# Side-chain replacements in a minibinder against a SpoVT-AbrB domain protein

The target was a SpoVT-AbrB domain-containing protein, possibly just one domain of it, and the binder was a 63-residue helical miniprotein.

Target sequence: MVVEAFSKVTTNYVVTIPTAIRKAYPMTMGDIMRVSIAKNGNEPALKLVKAYARVSPTRVLSVDPQNAERPLQFEFEDFATVSRNYRMKIPAKLLRHFPVSPGDIVKFIYDENEKVIKVIRSQ

Starting binder: QKFTQAEFNFLKQLAKSESFEDFLDVQFGPKRAKAIKREVKRIIREGKGAKEKVEALFAKASQ

A model of the two together, with the target as the first chain:
Amino acid sequence: MVVEAFSKVTTNYVVTIPTAIRKAYPMTMGDIMRVSIAKNGNEPALKLVKAYARVSPTRVLSVDPQNAERPLQFEFEDFATVSRNYRMKIPAKLLRHFPVSPGDIVKFIYDENEKVIKVIRSQ
Amino acid sequence: QKFTQAEFNFLKQLAKSESFEDFLDVQFGPKRAKAIKREVKRIIREGKGAKEKVEALFAKASQ
Repeated sequence: MVVEAFSKVTTNYVVTIPTAIRKAYPMTMGDIMRVSIAKNGNEPALKLVKAYARVSPTRVLSVDPQNAERPLQFEFEDFATVSRNYRMKIPAKLLRHFPVSPGDIVKFIYDENEKVIKVIRSQ
Repeated sequence: QKFTQAEFNFLKQLAKSESFEDFLDVQFGPKRAKAIKREVKRIIREGKGAKEKVEALFAKASQ
């Protein structure tokens, strides 16, 4: 099963994680995503995986400590917080390798077999 | 809440990212996020007893 949905990049390089994607890849505000530069064929992409999840209001818990503890690859990975209204700022250091501008449309792709979210430029 | 060492190591990495304030905003609200960010960064920079001091700070901020 592959789920696809679109989101618009705002003036602060923020995207809203589409409802169809967060229903297929469960997440809660406060979760931390590990965002990596990737490829979709020959096109630049972002890969998102949940690195740290909020379990309850009184507990902060990593979903996978090995993924959470692994050092970020310099200039090719960063963390992003799933913030209020499921907004996520694209980390500034990744924009060199995933060049988008405010107003651009990106496509979120979730393949249930891979269990990662990919983000590609739409046009 | 007490952090495992793994959780605290993750928090230290997160504290270096630009998304740390957004994390604190969700956890503790927008009014306190900046102040808590400054205190966490100071505690981590000082090093000694950092894990326990951040635990105490988060516990106090949760009230």

The site consisted mostly of strands and loops, including target I32, the stretch from D78 to R84 and the loop around V60. The binder faced it mainly with its first two helices. All structures and binding effects here were computed, not measured, and may be mistaken.

## Round 1: F23H and G29Q

Binder F23, in helix 2, packed against target I32 and V60, while loop residue G29 grazed target R84. The variant's interface was predicted to be worse than that of the running best, still the starting design. It had no reliable pose. Polar histidine may have suited the hydrophobic patch poorly, or the loop may have needed glycine.

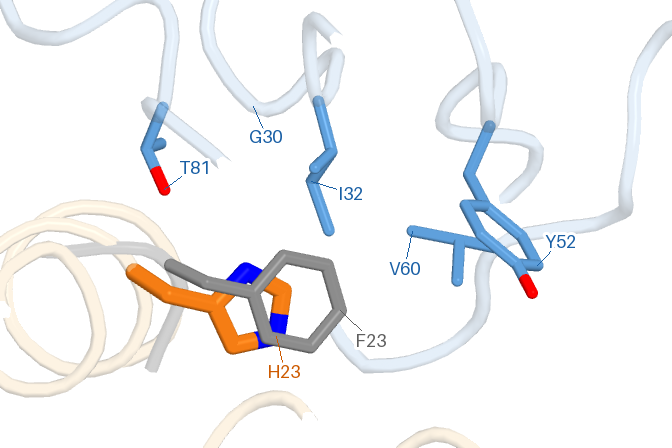
F23H near target I32 and V60, with the old side chain gray, the new one orange and target residues blue. Only one of the repeated predictions is pictured each time, with dashes for its possible hydrogen bonds; the text follows the consensus of the predictions, so the two can differ.

## Round 2: Q1F, S17P and D25E

Binder Q1 touched target R59 and hydrogen-bonded to the V60 backbone, S17 brushed target D78 and F79, and D25 formed a salt bridge with target R84. Relative to the running best, predicted binding deteriorated sharply. No dependable pose emerged. Lost hydrogen bonding, a proline-constrained loop or altered salt-bridge geometry could each have contributed.

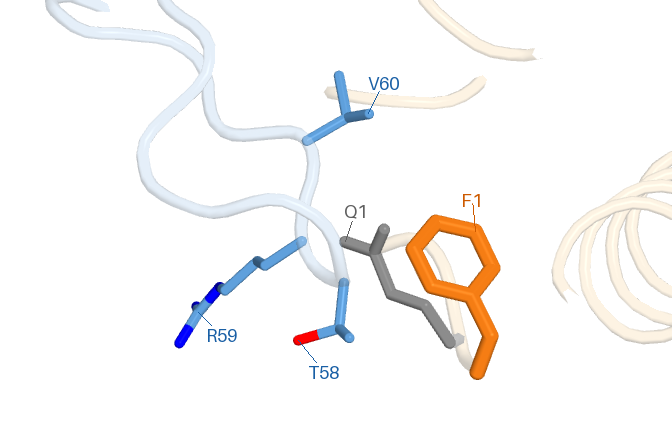
Q1F near target R59 and V60, with the variant laid onto the earlier pose.

## Round 3: E7M and S17N

Binder E7, in helix 1, lay at the edge of target Y52 and V60 through S62, and S17 lightly touched target D78 and F79. Under these replacements, modelled affinity moved downward. N17 gained hydrogen bonds to target D78 and the F79 backbone, while M7 made only glancing contact. Binder L14 lost its packing on F79, which may have outweighed the new bonds.

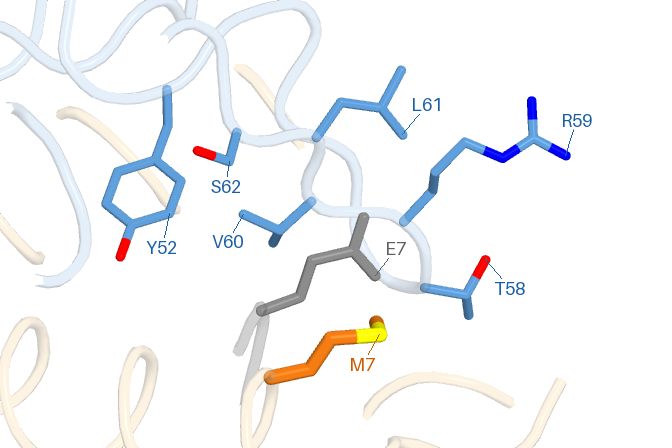
E7M beside target Y52 and T58 through S62.

## Round 4: E18T and S19G

Binder loop residue E18 paired with target K89 and contacted P91 and A92, but sat near the like charge of D78. S19, at the start of helix 2, touched target A80 and hydrogen-bonded to T81. The computed verdict was a gain, and the pair became the running best.

T18 hydrogen-bonded to target D78 and packed on K89 and P91. G19 made a backbone-to-backbone hydrogen bond with target F79 and kept a bond to T81. Removing charge repulsion and letting the backbone approach the strand probably helped, though neither replacement was tested alone.

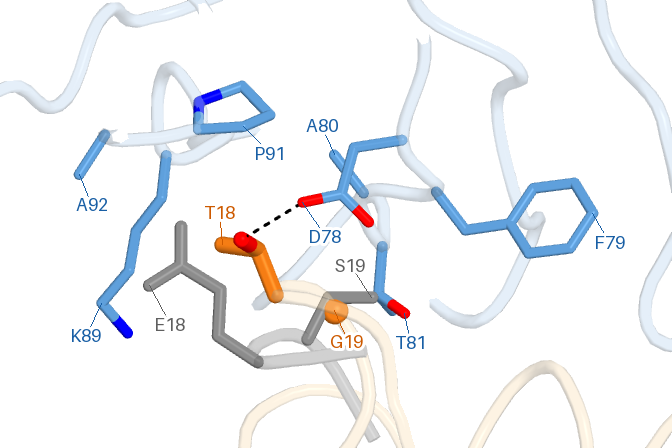
E18T and S19G among target D78 through T81, K89 and P91.

## Round 5: F10Y and D22E

Binder F10, in helix 1, rested on target I32, Y52, V60 and F79, and D22 lay against target T81 and S83. The interface was predicted to be far worse than that of the running best. The binder could not be placed with confidence. A hydroxyl in a hydrophobic pocket and a longer acid against the strand were both plausible costs.

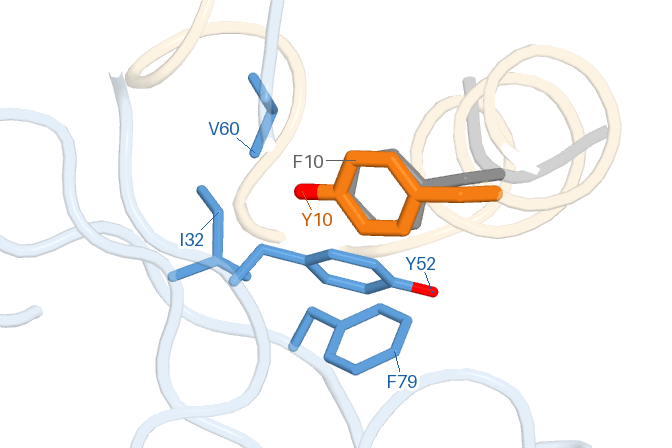
F10Y amid target I32, Y52, V60 and F79.

## Round 6: Q1N and V26P

Binder Q1 now only skimmed target T58, while V26, in helix 2, packed on target M29 and G30. Predicted binding fell well below that of the running best, with no settled pose. Proline lacks the backbone NH that a helix uses, so it may have distorted helix 2.

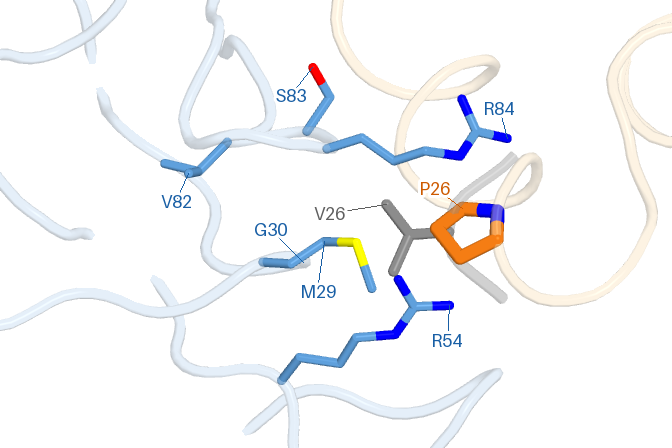
V26P near target M29, G30 and S83.

## Round 7: K2F, F10D and P30M

Binder K2 made a backbone hydrogen bond with target R59, F10 occupied the pocket around target I32 and F79, and P30 grazed target R84. With these replacements, computed affinity dropped steeply, and the pose was uncertain. Burying an aspartate in place of an aromatic ring seemed the likeliest of the three causes.

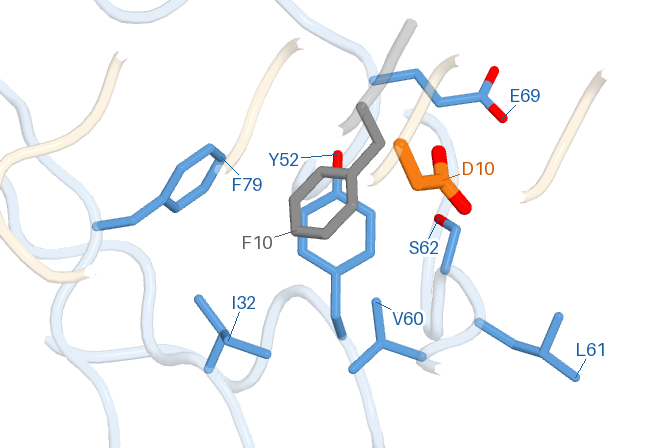
F10D near target I32, Y52, V60 and F79.

## Round 8: L14F

Binder L14, in helix 1, packed on target I32 and F79. The predicted verdict was a gain, so L14F joined the running best. F14 kept the same partners, and target V60 traded contact with binder F10 for contact with binder F23. The larger ring probably filled the hydrophobic patch more completely.

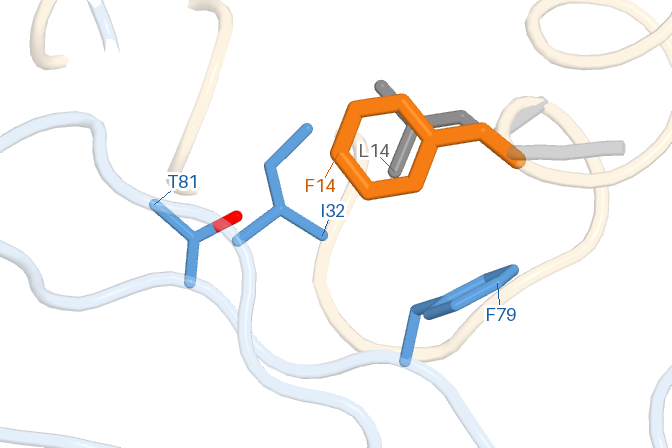
L14F beside target I32, F79 and T81.

## Round 9: G19N

Binder G19 hydrogen-bonded through its backbone to target F79 and T81. The modelled interface was much worse than that of the running best. N19 touched target A80 but lost both bonds, and neighboring T18 lost its backbone bond to target D78. The side chain probably held the binder away from the strand.

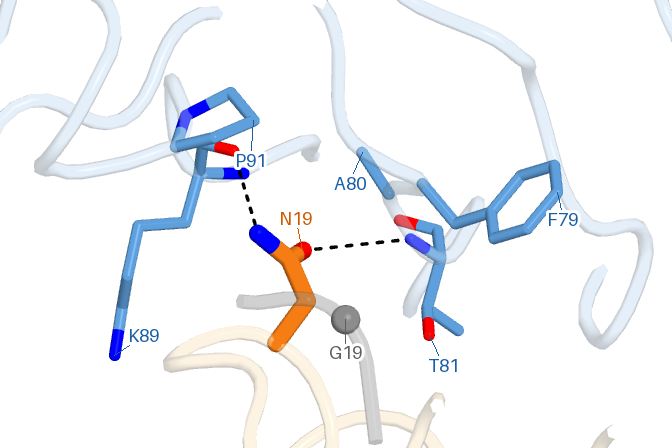
G19N against target F79, A80 and T81.

## Round 10: Q13E

Binder Q13, in helix 1, packed on target L72 and F79 and hydrogen-bonded to the L72 backbone. Relative to the running best, predicted binding was about unchanged, and the replacement was not kept. E13 made the same contacts, suggesting that shape and a hydrogen-bond acceptor mattered more here than charge.

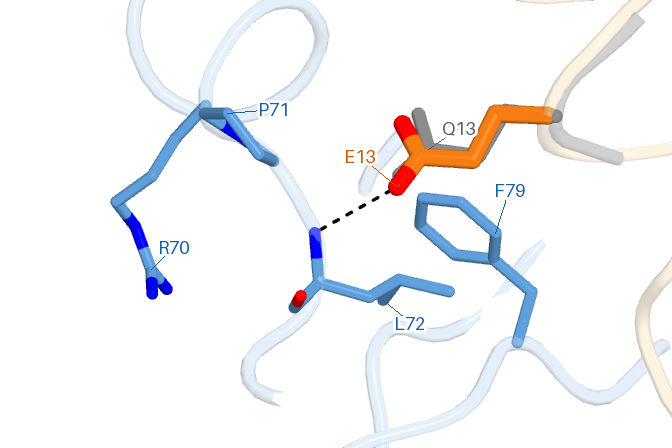
Q13E beside target L72 and F79.

## Round 11: F14L, F23Y and V26H

Binder F14 touched target I32 and F79, F23 touched target I32, V60 and T81, and V26 touched target M29, G30 and S83. Under this combination, expected affinity moved far downward. H26 gained hydrogen bonds to target R54 and the M29 backbone, but Y23 lacked the V60 contact and binder Q13 let go of target L72. Undoing L14F probably added to the cost.

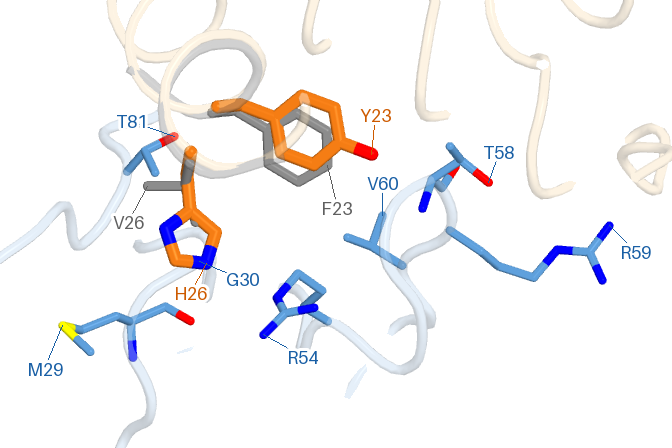
F23Y and V26H near target M29, G30, R54, V60 and T81.

## Round 12: G29T

Binder G29, in the loop after helix 2, had only marginal contact with target R84. The computed verdict was a large loss, with no trustworthy pose. So slight a contact did not explain this. The turn may have required a backbone shape that glycine adopts easily and branched threonine does not.

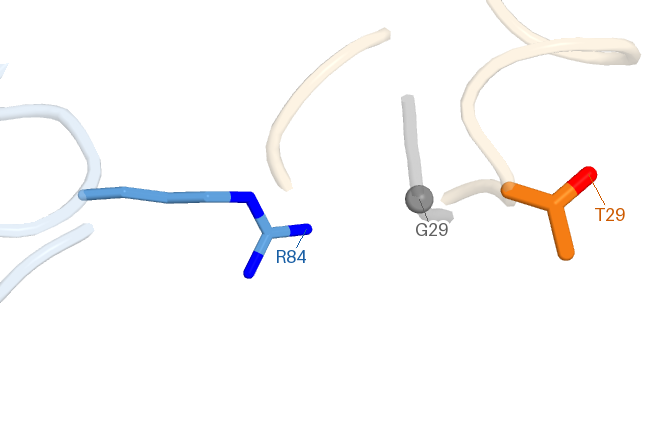
G29T near target R84, with the variant laid onto the earlier pose.

## Round 13: F14W and V26Y

Binder F14 sat on target I32 and F79, and V26 on target M29, G30 and S83. The predicted interface was far poorer than that of the running best, and no convincing placement was found. Both replacements added bulk at existing contacts, so either may have overfilled its space.

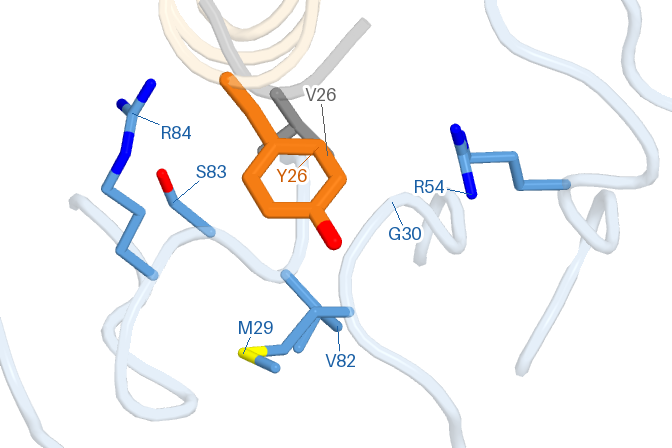
V26Y near target M29, G30 and S83.

## Round 14: S17E, F23K and P30Q

Binder S17 leaned on target F79, F23 on target I32, V60 and T81, and P30 just reached target R84. Modelled binding deteriorated greatly against the running best, leaving the pose unresolved. Lysine would have brought charge into a hydrophobic contact, and glutamate could have been repelled by target D78.

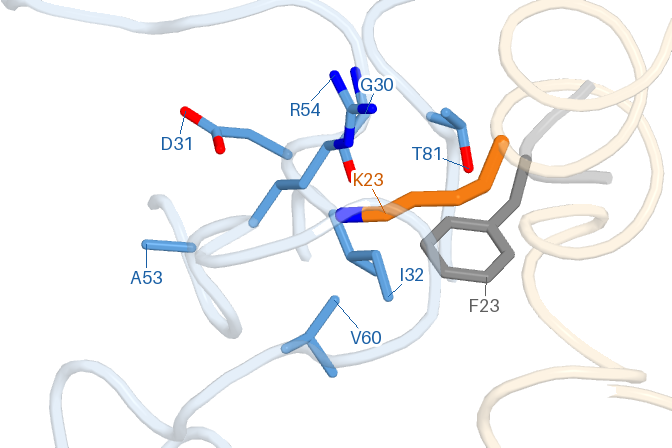
F23K near target I32, V60 and T81, with the variant laid onto the earlier pose.

## Round 15: F10I

Binder F10 packed on target I32, Y52 and F79. Under F10I, predicted affinity fell a long way. Of those partners, I10 kept only Y52. Hydrophobicity alone was apparently not enough, and the shorter side chain probably could not span the pocket.

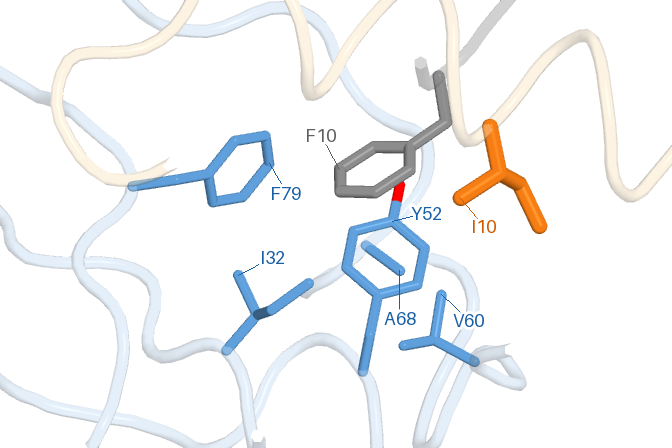
F10I amid target I32, Y52 and F79.

## Round 16: Q13E, Q27K and R45K

Binder Q13 contacted target L72 and F79, and Q27, in helix 2, touched target R54 and P57. R45, in helix 3, had no consistent partner on the target. The computed verdict was a gain, and all three entered the running best.

K27 packed on target V55 and V60 and hydrogen-bonded to the S56 backbone, while binder E7 picked up target S62 and V63. Lysine's long aliphatic stem and polar tip could suit such a mixed surface. E13 kept its partners and had been neutral alone, and K45 stayed off the interface. That made Q27K the likeliest contributor, although it was never isolated.

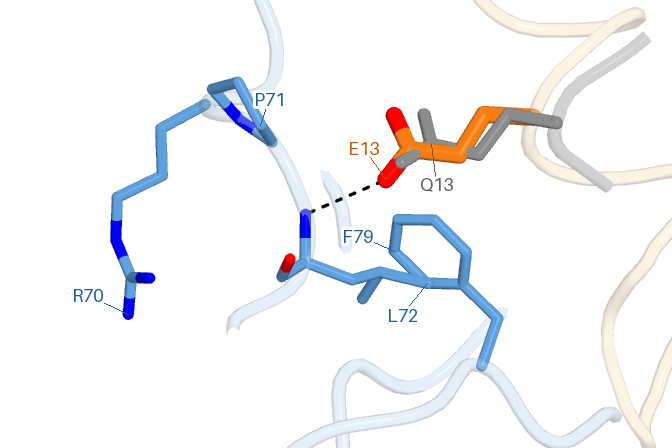
Q13E beside target R70, P71, L72 and F79.

## Round 17: Q1F

Binder Q1 packed on target R59 and hydrogen-bonded to the backbone of V60 and L61. The interface was predicted to be far worse than that of the running best, with no reliable pose. A phenyl ring cannot replace an amide's hydrogen bonds, which may explain the result.

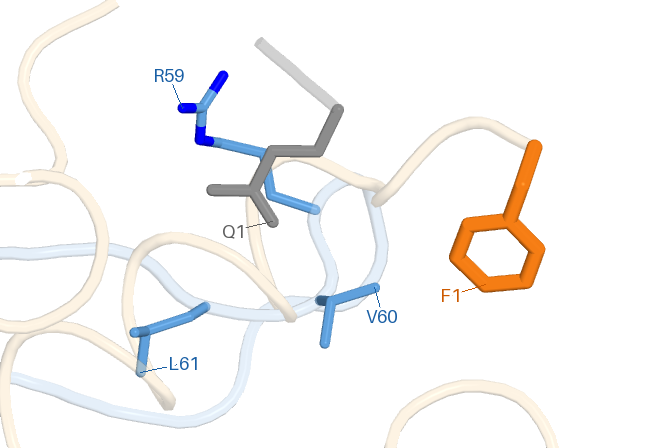
Q1F near target R59, V60 and L61, with the variant laid onto the earlier pose.

## Round 18: F14Y, D22W and V26T

Binder F14 contacted target I32 and F79, D22 contacted target T81 and S83, and V26 contacted target M29, G30 and S83. Relative to the running best, computed binding weakened severely, and the pose was indeterminate. Two hydroxyls at packing positions and a bulky indole against the strand were all possible causes.

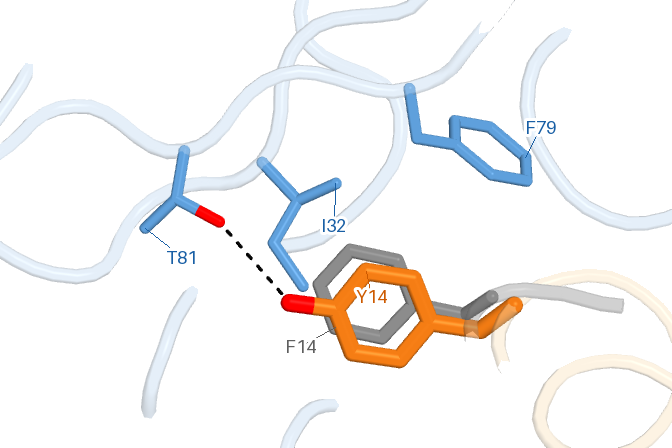
F14Y beside target I32, F79 and T81.

## Round 19: G19K and D22E

Binder G19 made backbone bonds with target F79 and T81, and D22 rested on target T81 and S83. With this pair, predicted affinity plunged, and no firm pose remained. Lysine probably crowded the strand, as asparagine seemed to, though D22E had also appeared in an earlier large loss.

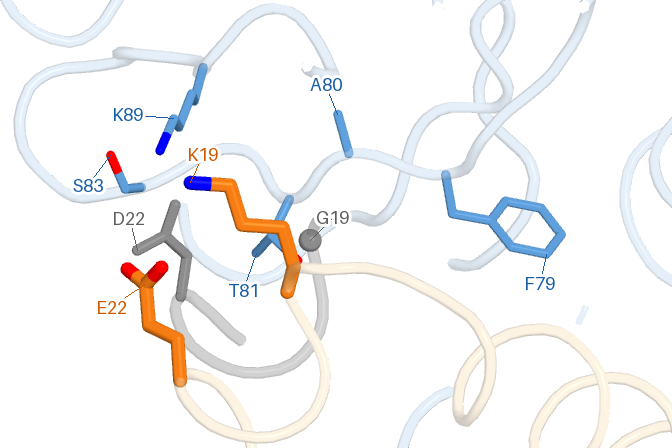
G19K and D22E near target F79 through T81 and S83.

## The final design and what the target wants

The overall best came from round 16 and carried Q13E, L14F, E18T, S19G, Q27K and R45K. It was predicted to bind far better than the starting design, with a confidently modelled interface.

Final binder: QKFTQAEFNFLKEFAKSTGFEDFLDVKFGPKRAKAIKREVKRIIKEGKGAKEKVEALFAKASQ

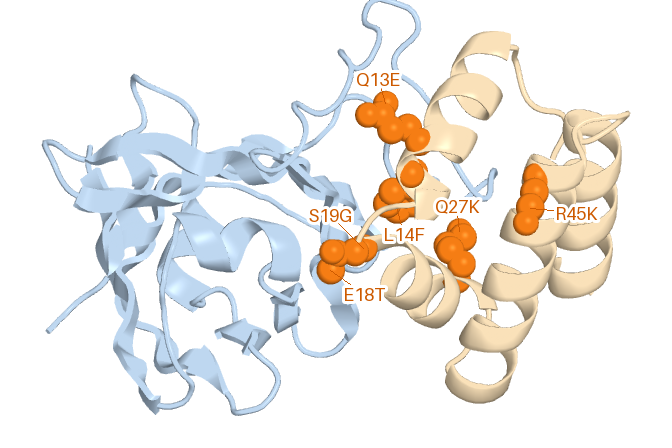
The final complex, with the target pale blue, the binder pale orange and side chains changed from the start as orange spheres.

The predictions favored phenylalanines at binder positions 10, 14 and 23, covering target I32, F79 and V60. The evidence was most direct at 10 and 14, where single replacements put phenylalanine ahead of isoleucine and leucine, respectively.

Along the target strand, they favored a small, neutral hydrogen-bonding residue at binder position 18 and glycine at 19. Around that core, the preferred design had glutamine at 1, glutamine or glutamate at 13 and lysine at 27, all bonding to the target backbone, and glycine in the turn at 29. Binder D22, V26 and the D25 salt bridge to target R84 were also retained, though they were only ever changed in combinations.

The predictions argued against polar or charged groups in the aromatic cluster, bulk at binder positions 19, 22 and 26, and proline in helix 2. They also disfavored variants that gained peripheral hydrogen bonds while giving up hydrophobic packing.